The binder covered a largely hydrophobic, mostly helical patch, edged with polar and charged side chains, on the phosphocarrier protein from Bacillales. All structures and outcomes described here were model predictions, not experimental findings.

Target sequence: MMELTSPCKIPQKIDLTKVLRFVETADQFNSYIVIETNDTTINAKSVLGMCMLASGFINGPALLRTYGADADLALEQLKKLFAEGFGVDSEADQGH

Starting 78-residue minibinder: SDAEESYFRRVVAPLRPMLQDEPPLSPSLSFENGDWVLTVEVDESGLDEEEARRLARLARRLQRDFRDLVREVREAAQ

Folding the sequences together gives this model.
Amino acid sequence: MMELTSPCKIPQKIDLTKVLRFVETADQFNSYIVIETNDTTINAKSVLGMCMLASGFINGPALLRTYGADADLALEQLKKLFAEGFGVDSEADQGH
Amino acid sequence: SDAEESYFRRVVAPLRPMLQDEPPLSPSLSFENGDWVLTVEVDESGLDEEEARRLARLARRLQRDFRDLVREVREAAQ
Repeated sequence: MMELTSPCKIPQKIDLTKVLRFVETADQFNSYIVIETNDTTINAKSVLGMCMLASGFINGPALLRTYGADADLALEQLKKLFAEGFGVDSEADQGH
Repeated sequence: SDAEESYFRRVVAPLRPMLQDEPPLSPSLSFENGDWVLTVEVDESGLDEEEARRLARLARRLQRDFRDLVREVREAAQ
């Protein structure tokens, strides 16, 4: 069983559609997928949990963690969604 | 009541950025029988049937999770 981690940045502006599509993508993987902060662990397959994360309710550094046989694929795809699927923040992030 | 205002500030207000009316989703909040209720409508125009069904399922999951959260926060405040 494979376990992988990657740091992630919680975007400032994410609409509900983006959250639902993120959860939909996470659902495609069999792995157990969580986003960890200092205070809490959020299941990436929880719609409400991801809404709370996306609204900035949970502030601070975060870690994306995947557990399972497809954990490498899950991590790779979800990392990209953090970087691009919250594209409004990517456009505001001008630090090329 | 004061309890209702406290729930609004602690539960509803932090989620407010997610509750914007952005097609294809139309979230709304109402206060019914002492509880906040989240409803998320899916505008199926412009979506194929499979996509509409997937979004509606996820919207229903959110509605249920929100109801559970409101209940948990309310019970903890008692």

The binder presented two helices and a strand. Its first helix lay against target Cys51, Met52 and Ser55, its second against target Leu20, Val47 and Leu48, and the strand against target Leu16. Each round mutated the baseline, meaning the best binder so far.

Round 1 made p.Leu62Glu in the second helix, where leucine had nestled among target Leu16, Val47, Leu48 and Cys51. The variant was predicted to bind far less tightly than the baseline. No reliable pose emerged, probably because a carboxylate was a poor substitute in so hydrophobic a site.

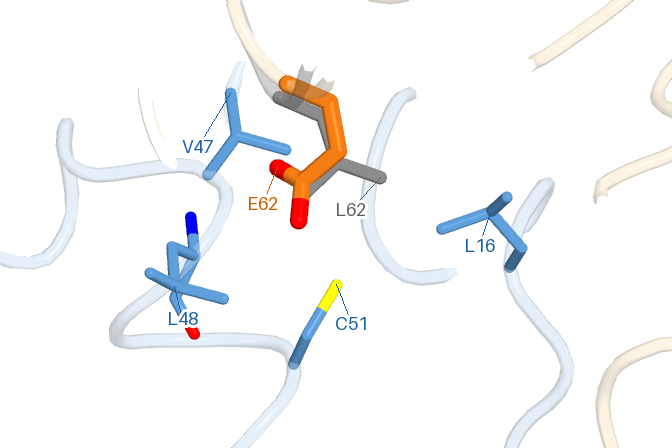
The p.Leu62Glu variant is overlaid on the baseline pose, with the old side chain gray, the new one orange, and target Leu16, Val47, Leu48 and Cys51 blue. These views use one predicted model apiece and draw its polar contacts as dashes; some don't hold up in repeat predictions, and the text doesn't count them.

Round 2 introduced p.Leu55His, replacing a second-helix contact with target Leu20. Predicted binding declined sharply. The binder could not be placed with confidence, suggesting that a polar ring could not reproduce the packing of one leucine against another.

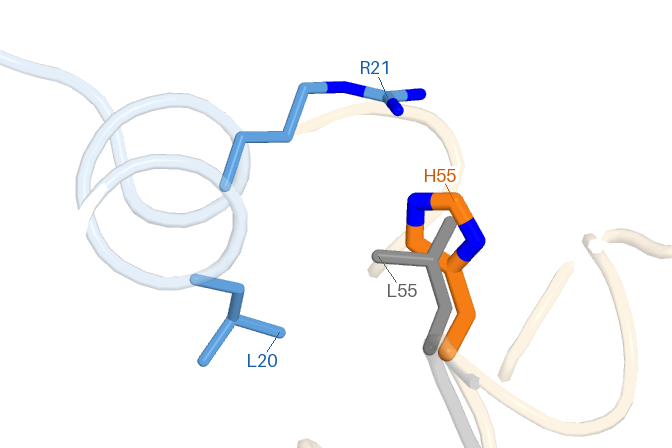
The p.Leu55His variant is overlaid on the baseline pose beside target Leu20 and Arg21.

Round 3 combined p.Leu25Trp, p.Arg54Lys, p.Leu58Tyr and p.Phe66Tyr. Strand residue Leu25 had touched target Leu16, Thr17 and Leu20. In the second helix, Arg54 had paired with target Glu24, Leu58 had met target Leu20 and Glu24, and Phe66 had grazed target Leu48. Together the mutations decreased predicted affinity. Lys54 kept the salt bridge, and Trp25 and Tyr58 hydrogen-bonded to target Thr17 and Asp27, respectively. However, binder Leu15, Arg61 and Leu62 each lost packing, perhaps displaced by the larger rings.

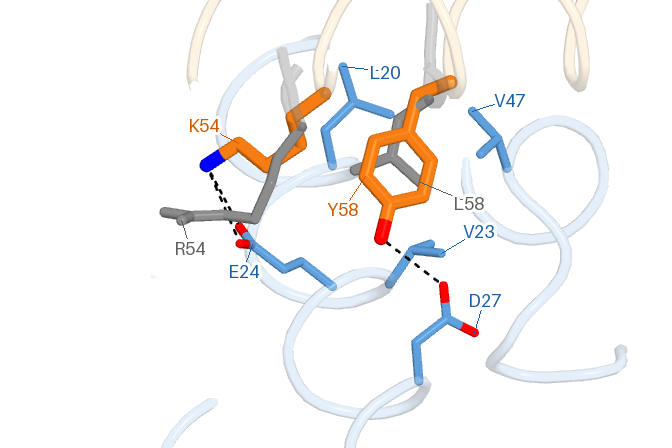
Mutations p.Leu58Tyr and p.Arg54Lys appear with target Leu20, Val23, Glu24 and Asp27.

Round 4 made p.Pro23His, p.Leu25Ser, p.Pro27Leu and p.Asp65Trp. The first three positions had lain along target Leu16, Thr17 and Leu20, while second-helix Asp65 had touched target Leu48. The variant was expected to come out far behind the baseline. Its pose was uncertain, and no single mutation could be blamed.

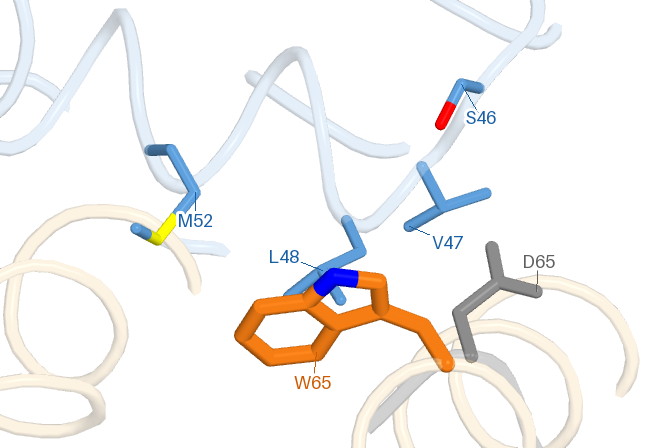
Mutation p.Asp65Trp is overlaid on the baseline pose near target Ser46, Val47 and Leu48.

Round 5 joined p.Met18Tyr, p.Gln20Gly, p.Arg54Phe and p.Arg61Val. First-helix Met18 had contacted target Ile14, Asp15, Cys51 and Ala54, Gln20 had brushed target Lys13, and the arginines had formed salt bridges with target Glu24 and Asp27. The variant was predicted to bind about as well as the baseline and was not kept. In a shifted pose, Tyr18 hydrogen-bonded to the target backbone from Ile14 to Leu16, and the first helix gained contacts with target Met52 and Phe57. These gains may have offset the lost salt bridges.

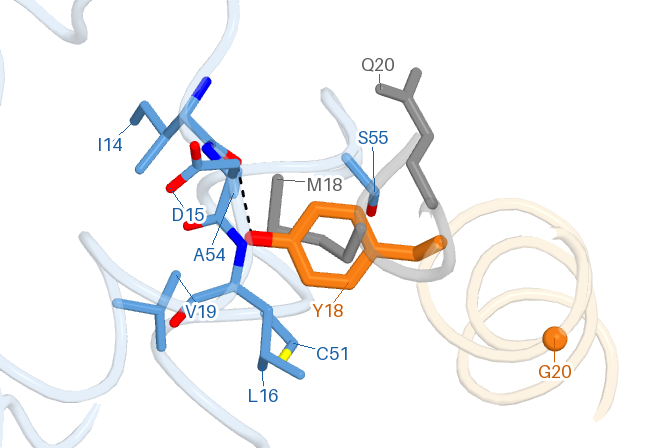
Mutations p.Met18Tyr and p.Gln20Gly appear with target Ile14, Asp15, Leu16 and Cys51.

Round 6 introduced p.Leu15Thr, p.Pro24Ser, p.Val40Thr and p.Asp65Tyr. First-helix Leu15 had rested on target Leu48, Cys51 and Met52, and Asp65 on target Leu48, while the other two had made only glancing contact. Modelled binding fell steeply, leaving no dependable pose. Loss of the central leucine was a plausible cause, though it was not isolated.

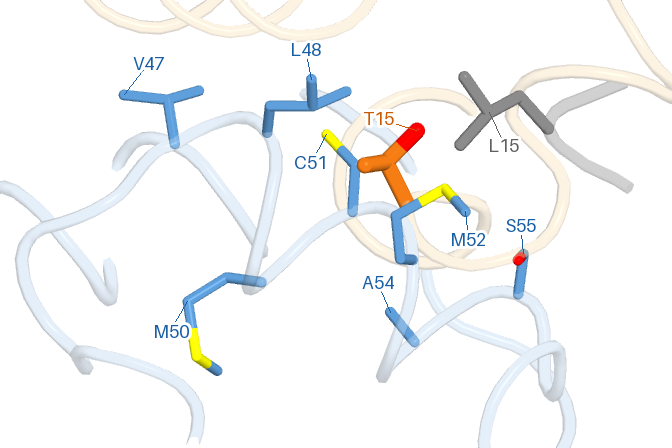
Mutation p.Leu15Thr is overlaid on the baseline pose against target Leu48, Cys51 and Met52.

Round 7 combined p.Gln20Arg, p.Leu25Tyr, p.Leu55Pro and p.Asp65Glu. Both leucines had touched target Leu20, Gln20 had skimmed target Lys13, and Asp65 had met target Leu48. The set lowered predicted affinity. Glu65 gained hydrogen bonds to target Ser46 and the adjoining backbone, but Pro55 lost contact with the target and may have disturbed its own helix.

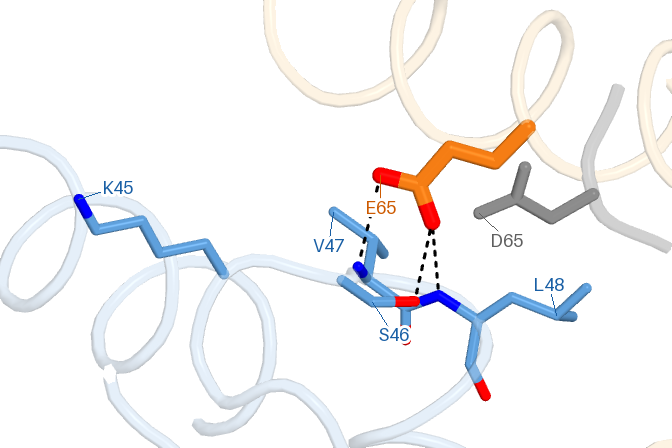
Mutation p.Asp65Glu appears with target Lys45, Ser46, Val47 and Leu48.

Round 8 made p.Pro14Tyr, p.Pro17Tyr, p.Glu51Asp and p.Leu58Ser. Both first-helix prolines had contacted target Ser55, Leu58 had covered target Leu20 and Glu24, and Glu51 had lacked a steady partner. The variant was expected to trail the baseline. Tyr14 touched target Ser55 without the former hydrogen bond, Tyr17 made no lasting contact, and binder Ser58 and Arg54 both let go of target Glu24. Any of these losses could have contributed.

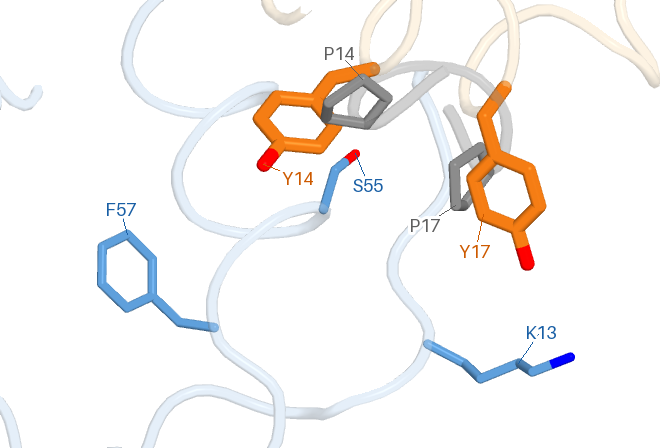
Mutations p.Pro14Tyr and p.Pro17Tyr appear with target Lys13, Ser55 and Phe57.

Round 9 brought p.Pro17Leu, p.Leu25Phe, p.Arg61Gly and p.Leu62Tyr, at positions whose target partners had included Ser55, Leu20, Asp27 and Val47, respectively. The variant was predicted to bind much more weakly than the baseline. No convincing pose was found. Tyrosine may have crowded the leucine's site, or glycine may have loosened the helix.

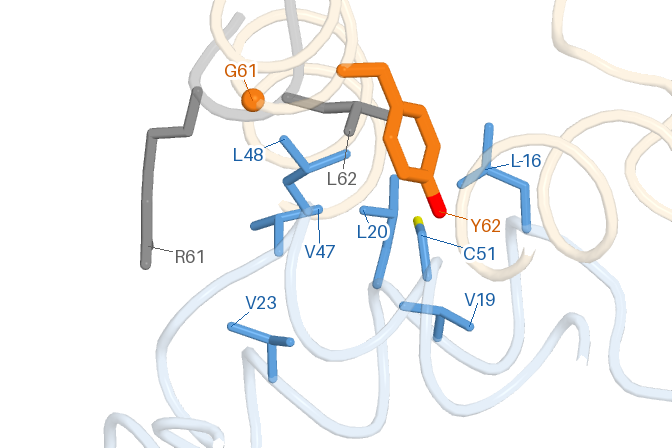
Mutations p.Leu62Tyr and p.Arg61Gly are overlaid on the baseline pose near target Leu16, Val47, Leu48 and Cys51.

Round 10 introduced p.Glu22Asn, p.Leu55Val, p.Leu58Met and p.Asp65Phe. Loop residue Glu22 had sat near the like charge of target Asp15, the leucines on target Leu20, and Asp65 on target Leu48. Computed binding declined greatly, and the placement became unreliable. Any relief of charge repulsion was apparently outweighed.

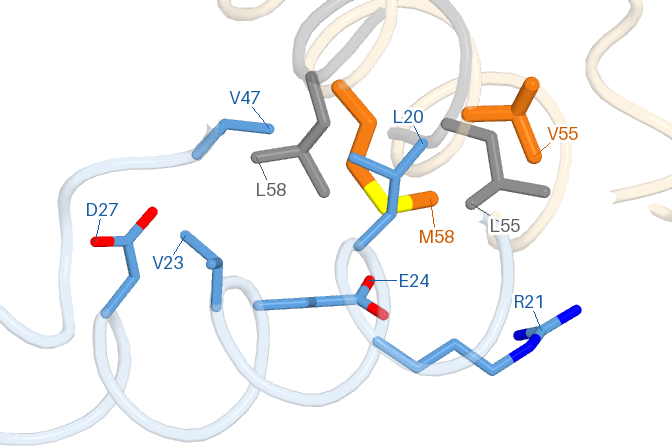
Mutations p.Leu58Met and p.Leu55Val are overlaid on the baseline pose beside target Leu20, Val23 and Glu24.

Round 11 combined p.Met18Phe, p.Leu55His, p.Ala56Arg and p.Asp65Glu. Met18 had lain by target Cys51, Leu55 by target Leu20 and Asp65 by target Leu48, while Ala56 had made no stable contact. The mutations sharply decreased predicted affinity. The pose was unresolved, and p.Leu55His, already damaging alone, could have sufficed to explain it.

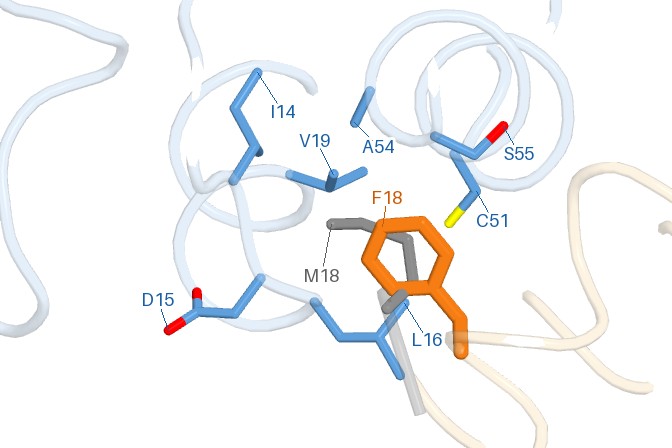
Mutation p.Met18Phe appears with target Asp15, Leu16, Cys51 and Ala54.

Round 12 tested p.Asp65Glu alone, where aspartate had touched only target Leu48. The variant was expected to come out ahead, and it became the baseline. Glu65 hydrogen-bonded to target Ser46 and to the backbone of target Val47 and Leu48. Its extra methylene probably let the carboxylate reach the start of that target helix, where exposed amide groups welcome a negative charge. Accompanying mutations had apparently masked this benefit in rounds 7 and 11.

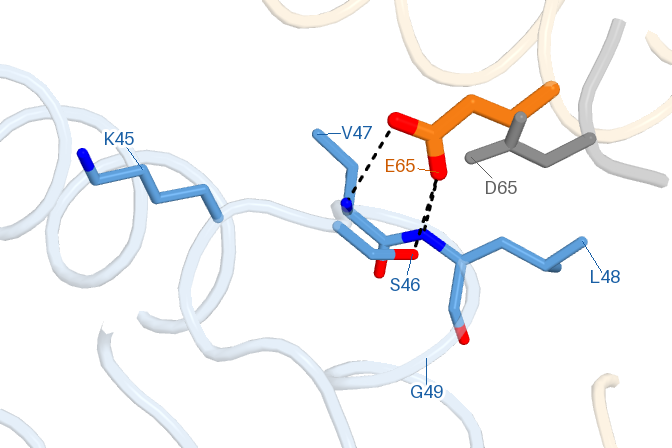
Mutation p.Asp65Glu appears beside target Ser46, Val47, Leu48 and Gly49.

Round 13 made p.Met18Phe, where methionine in the new baseline had touched target Asp15, Cys51 and Ala54. The variant was predicted to bind less tightly. The ring kept those partners and added target Leu16, Val19 and Ser55, so the contacts did not explain the decline.

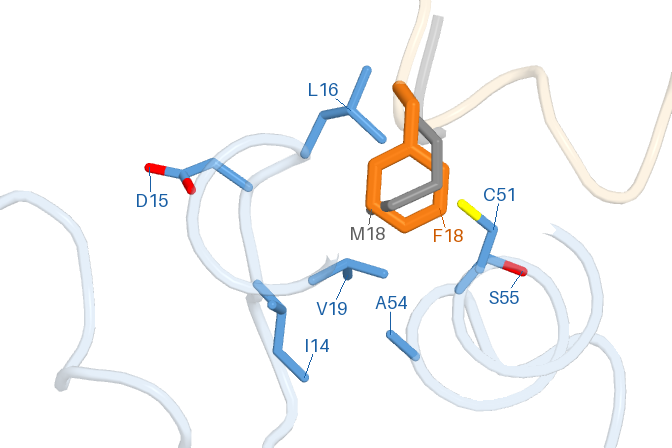
Mutation p.Met18Phe appears among target Leu16, Val19, Cys51 and Ser55.

Round 14 introduced p.Asp48Ser into a binder loop, at a position with no regular target partner. Predicted binding held roughly steady, and the baseline stood. Serine likewise stayed off the interface, which probably explained the indifference.

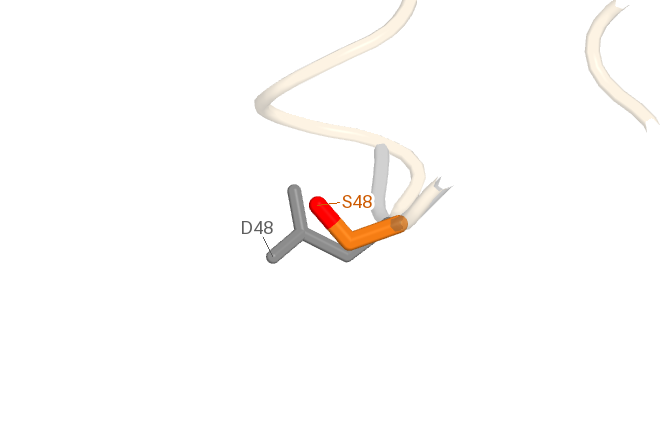
Mutation p.Asp48Ser appears with no target residue near enough to draw.

Round 15 joined p.Met18Gln, p.Val40Phe, p.Ala59Leu and p.Phe66Met. Met18 had met target Asp15, Cys51 and Ala54, while the others had grazed target Leu16, Leu20 and Leu48, respectively. The set greatly reduced computed affinity. Without a trustworthy pose, added polarity at position 18 and crowding at positions 40 and 59 remained only possible causes.

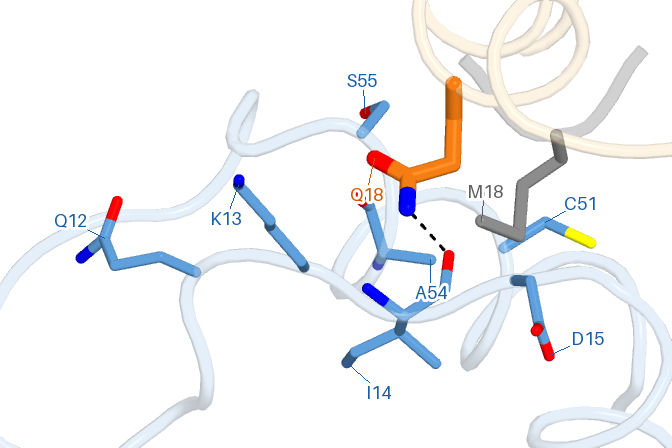
Mutation p.Met18Gln appears with target Ile14, Asp15, Cys51 and Ala54.

Round 16 made p.Leu58Val, shortening a side chain that had leaned on target Leu20 and Glu24. The variant was expected to fall behind the baseline. Valine kept both partners and added target Val23 and Val47, while binder Pro17 lost target Ser55. The contacts gave no clear explanation, though valine's weaker preference for helices may have mattered.

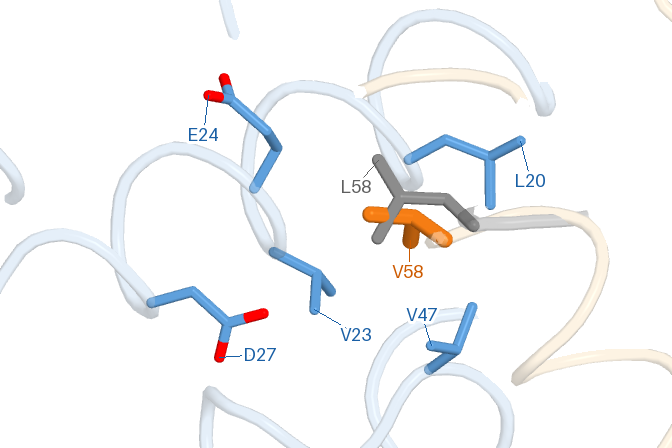
Mutation p.Leu58Val appears with target Leu20, Val23, Glu24 and Val47.

Round 17 placed p.Leu62Ile where leucine had contacted target Leu16, Val47, Leu48 and Cys51. The variant was predicted to bind far less tightly and had no well-defined pose. Since isoleucine preserved size and hydrophobicity, the site seemed to depend on leucine's particular shape.

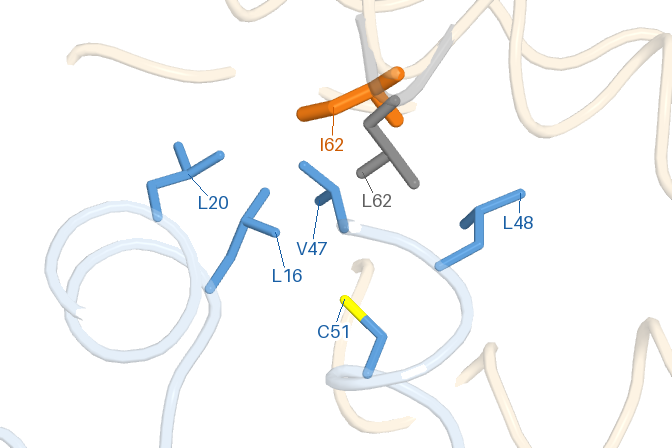
Mutation p.Leu62Ile appears among target Leu16, Val47, Leu48 and Cys51.

Round 18 introduced p.Val40Trp into the second strand, where valine had just reached target Leu16. Modelled binding dropped steeply. The complex could not be confidently arranged, perhaps because the bulky indole disrupted the binder's own packing or its approach to the target.

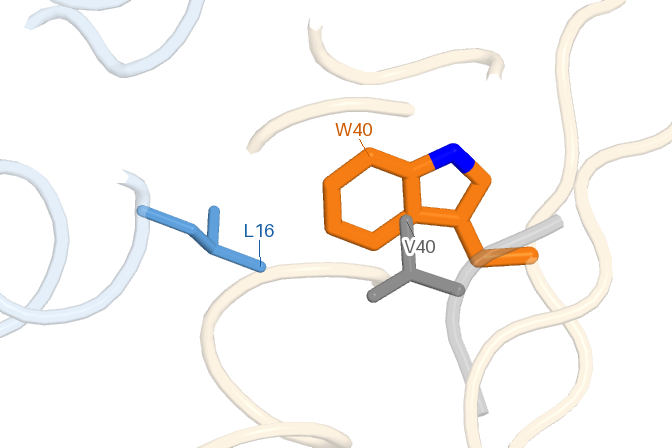
Mutation p.Val40Trp appears beside target Leu16.

Round 19 combined p.Arg10Gln, p.Pro14Ile, p.Met18Phe and p.Leu69His. Arg10 had brushed target Met52, Pro14 had engaged target Ser55 and Phe57, Met18 had touched target Asp15, Cys51 and Ala54, and second-helix Leu69 had met target Leu48. The mutations increased predicted affinity, and all were kept. In a shifted pose, binder Ile14 and Val11 settled on target Met52, and binder Phe66 on target Leu48, while Phe18 made the same contacts as in round 13. Gln10 and His69 made little or no contact, and binder Leu25 left target Leu16 and Thr17. The shift may have accommodated the phenylalanine better, but no single mutation could be credited.

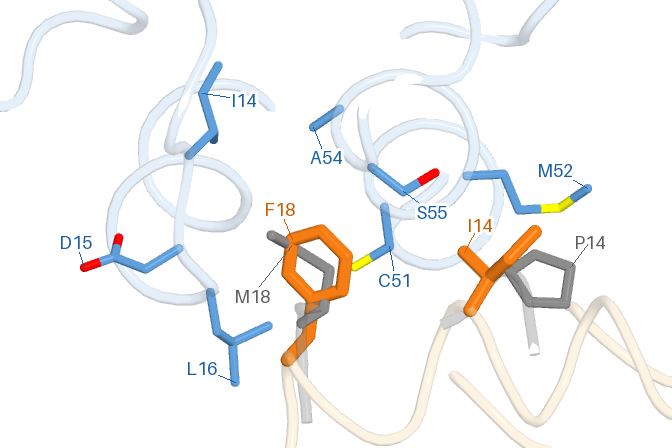
Mutations p.Met18Phe and p.Pro14Ile appear with target Leu16, Cys51, Met52 and Ser55.

That variant was the best overall and was predicted to bind far better than the start. It carried p.Asp65Glu together with p.Arg10Gln, p.Pro14Ile, p.Met18Phe and p.Leu69His.

Final sequence: SDAEESYFRQVVAILRPFLQDEPPLSPSLSFENGDWVLTVEVDESGLDEEEARRLARLARRLQREFRDHVREVREAAQ

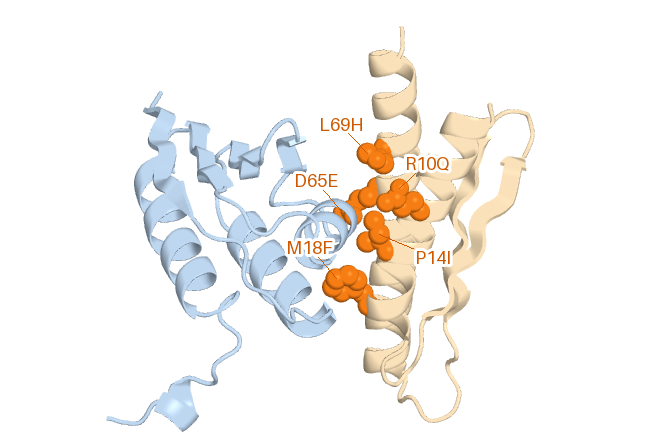
The final complex shows the target in pale blue and the binder in pale orange, with mutated side chains as orange spheres.

The predictions favored a hydrophobic center, with binder Leu15, Leu58, Leu62 and Phe66 covering target Leu20, Val47, Leu48 and Cys51. Beside it they favored polar anchors: binder Glu65 reaching target Ser46 and the neighboring backbone, and binder Arg61 pairing with target Asp27, although one combination tolerated losing that arginine. On the first helix, the best design set aliphatic Val11 and Ile14 against target Met52 and aromatic Phe18 near target Val19 and Cys51, with that ring favored only alongside its companion mutations. The clearest things to avoid in the binder were charge or beta branching at position 62, histidine at 55, valine at 58 and tryptophan at 40.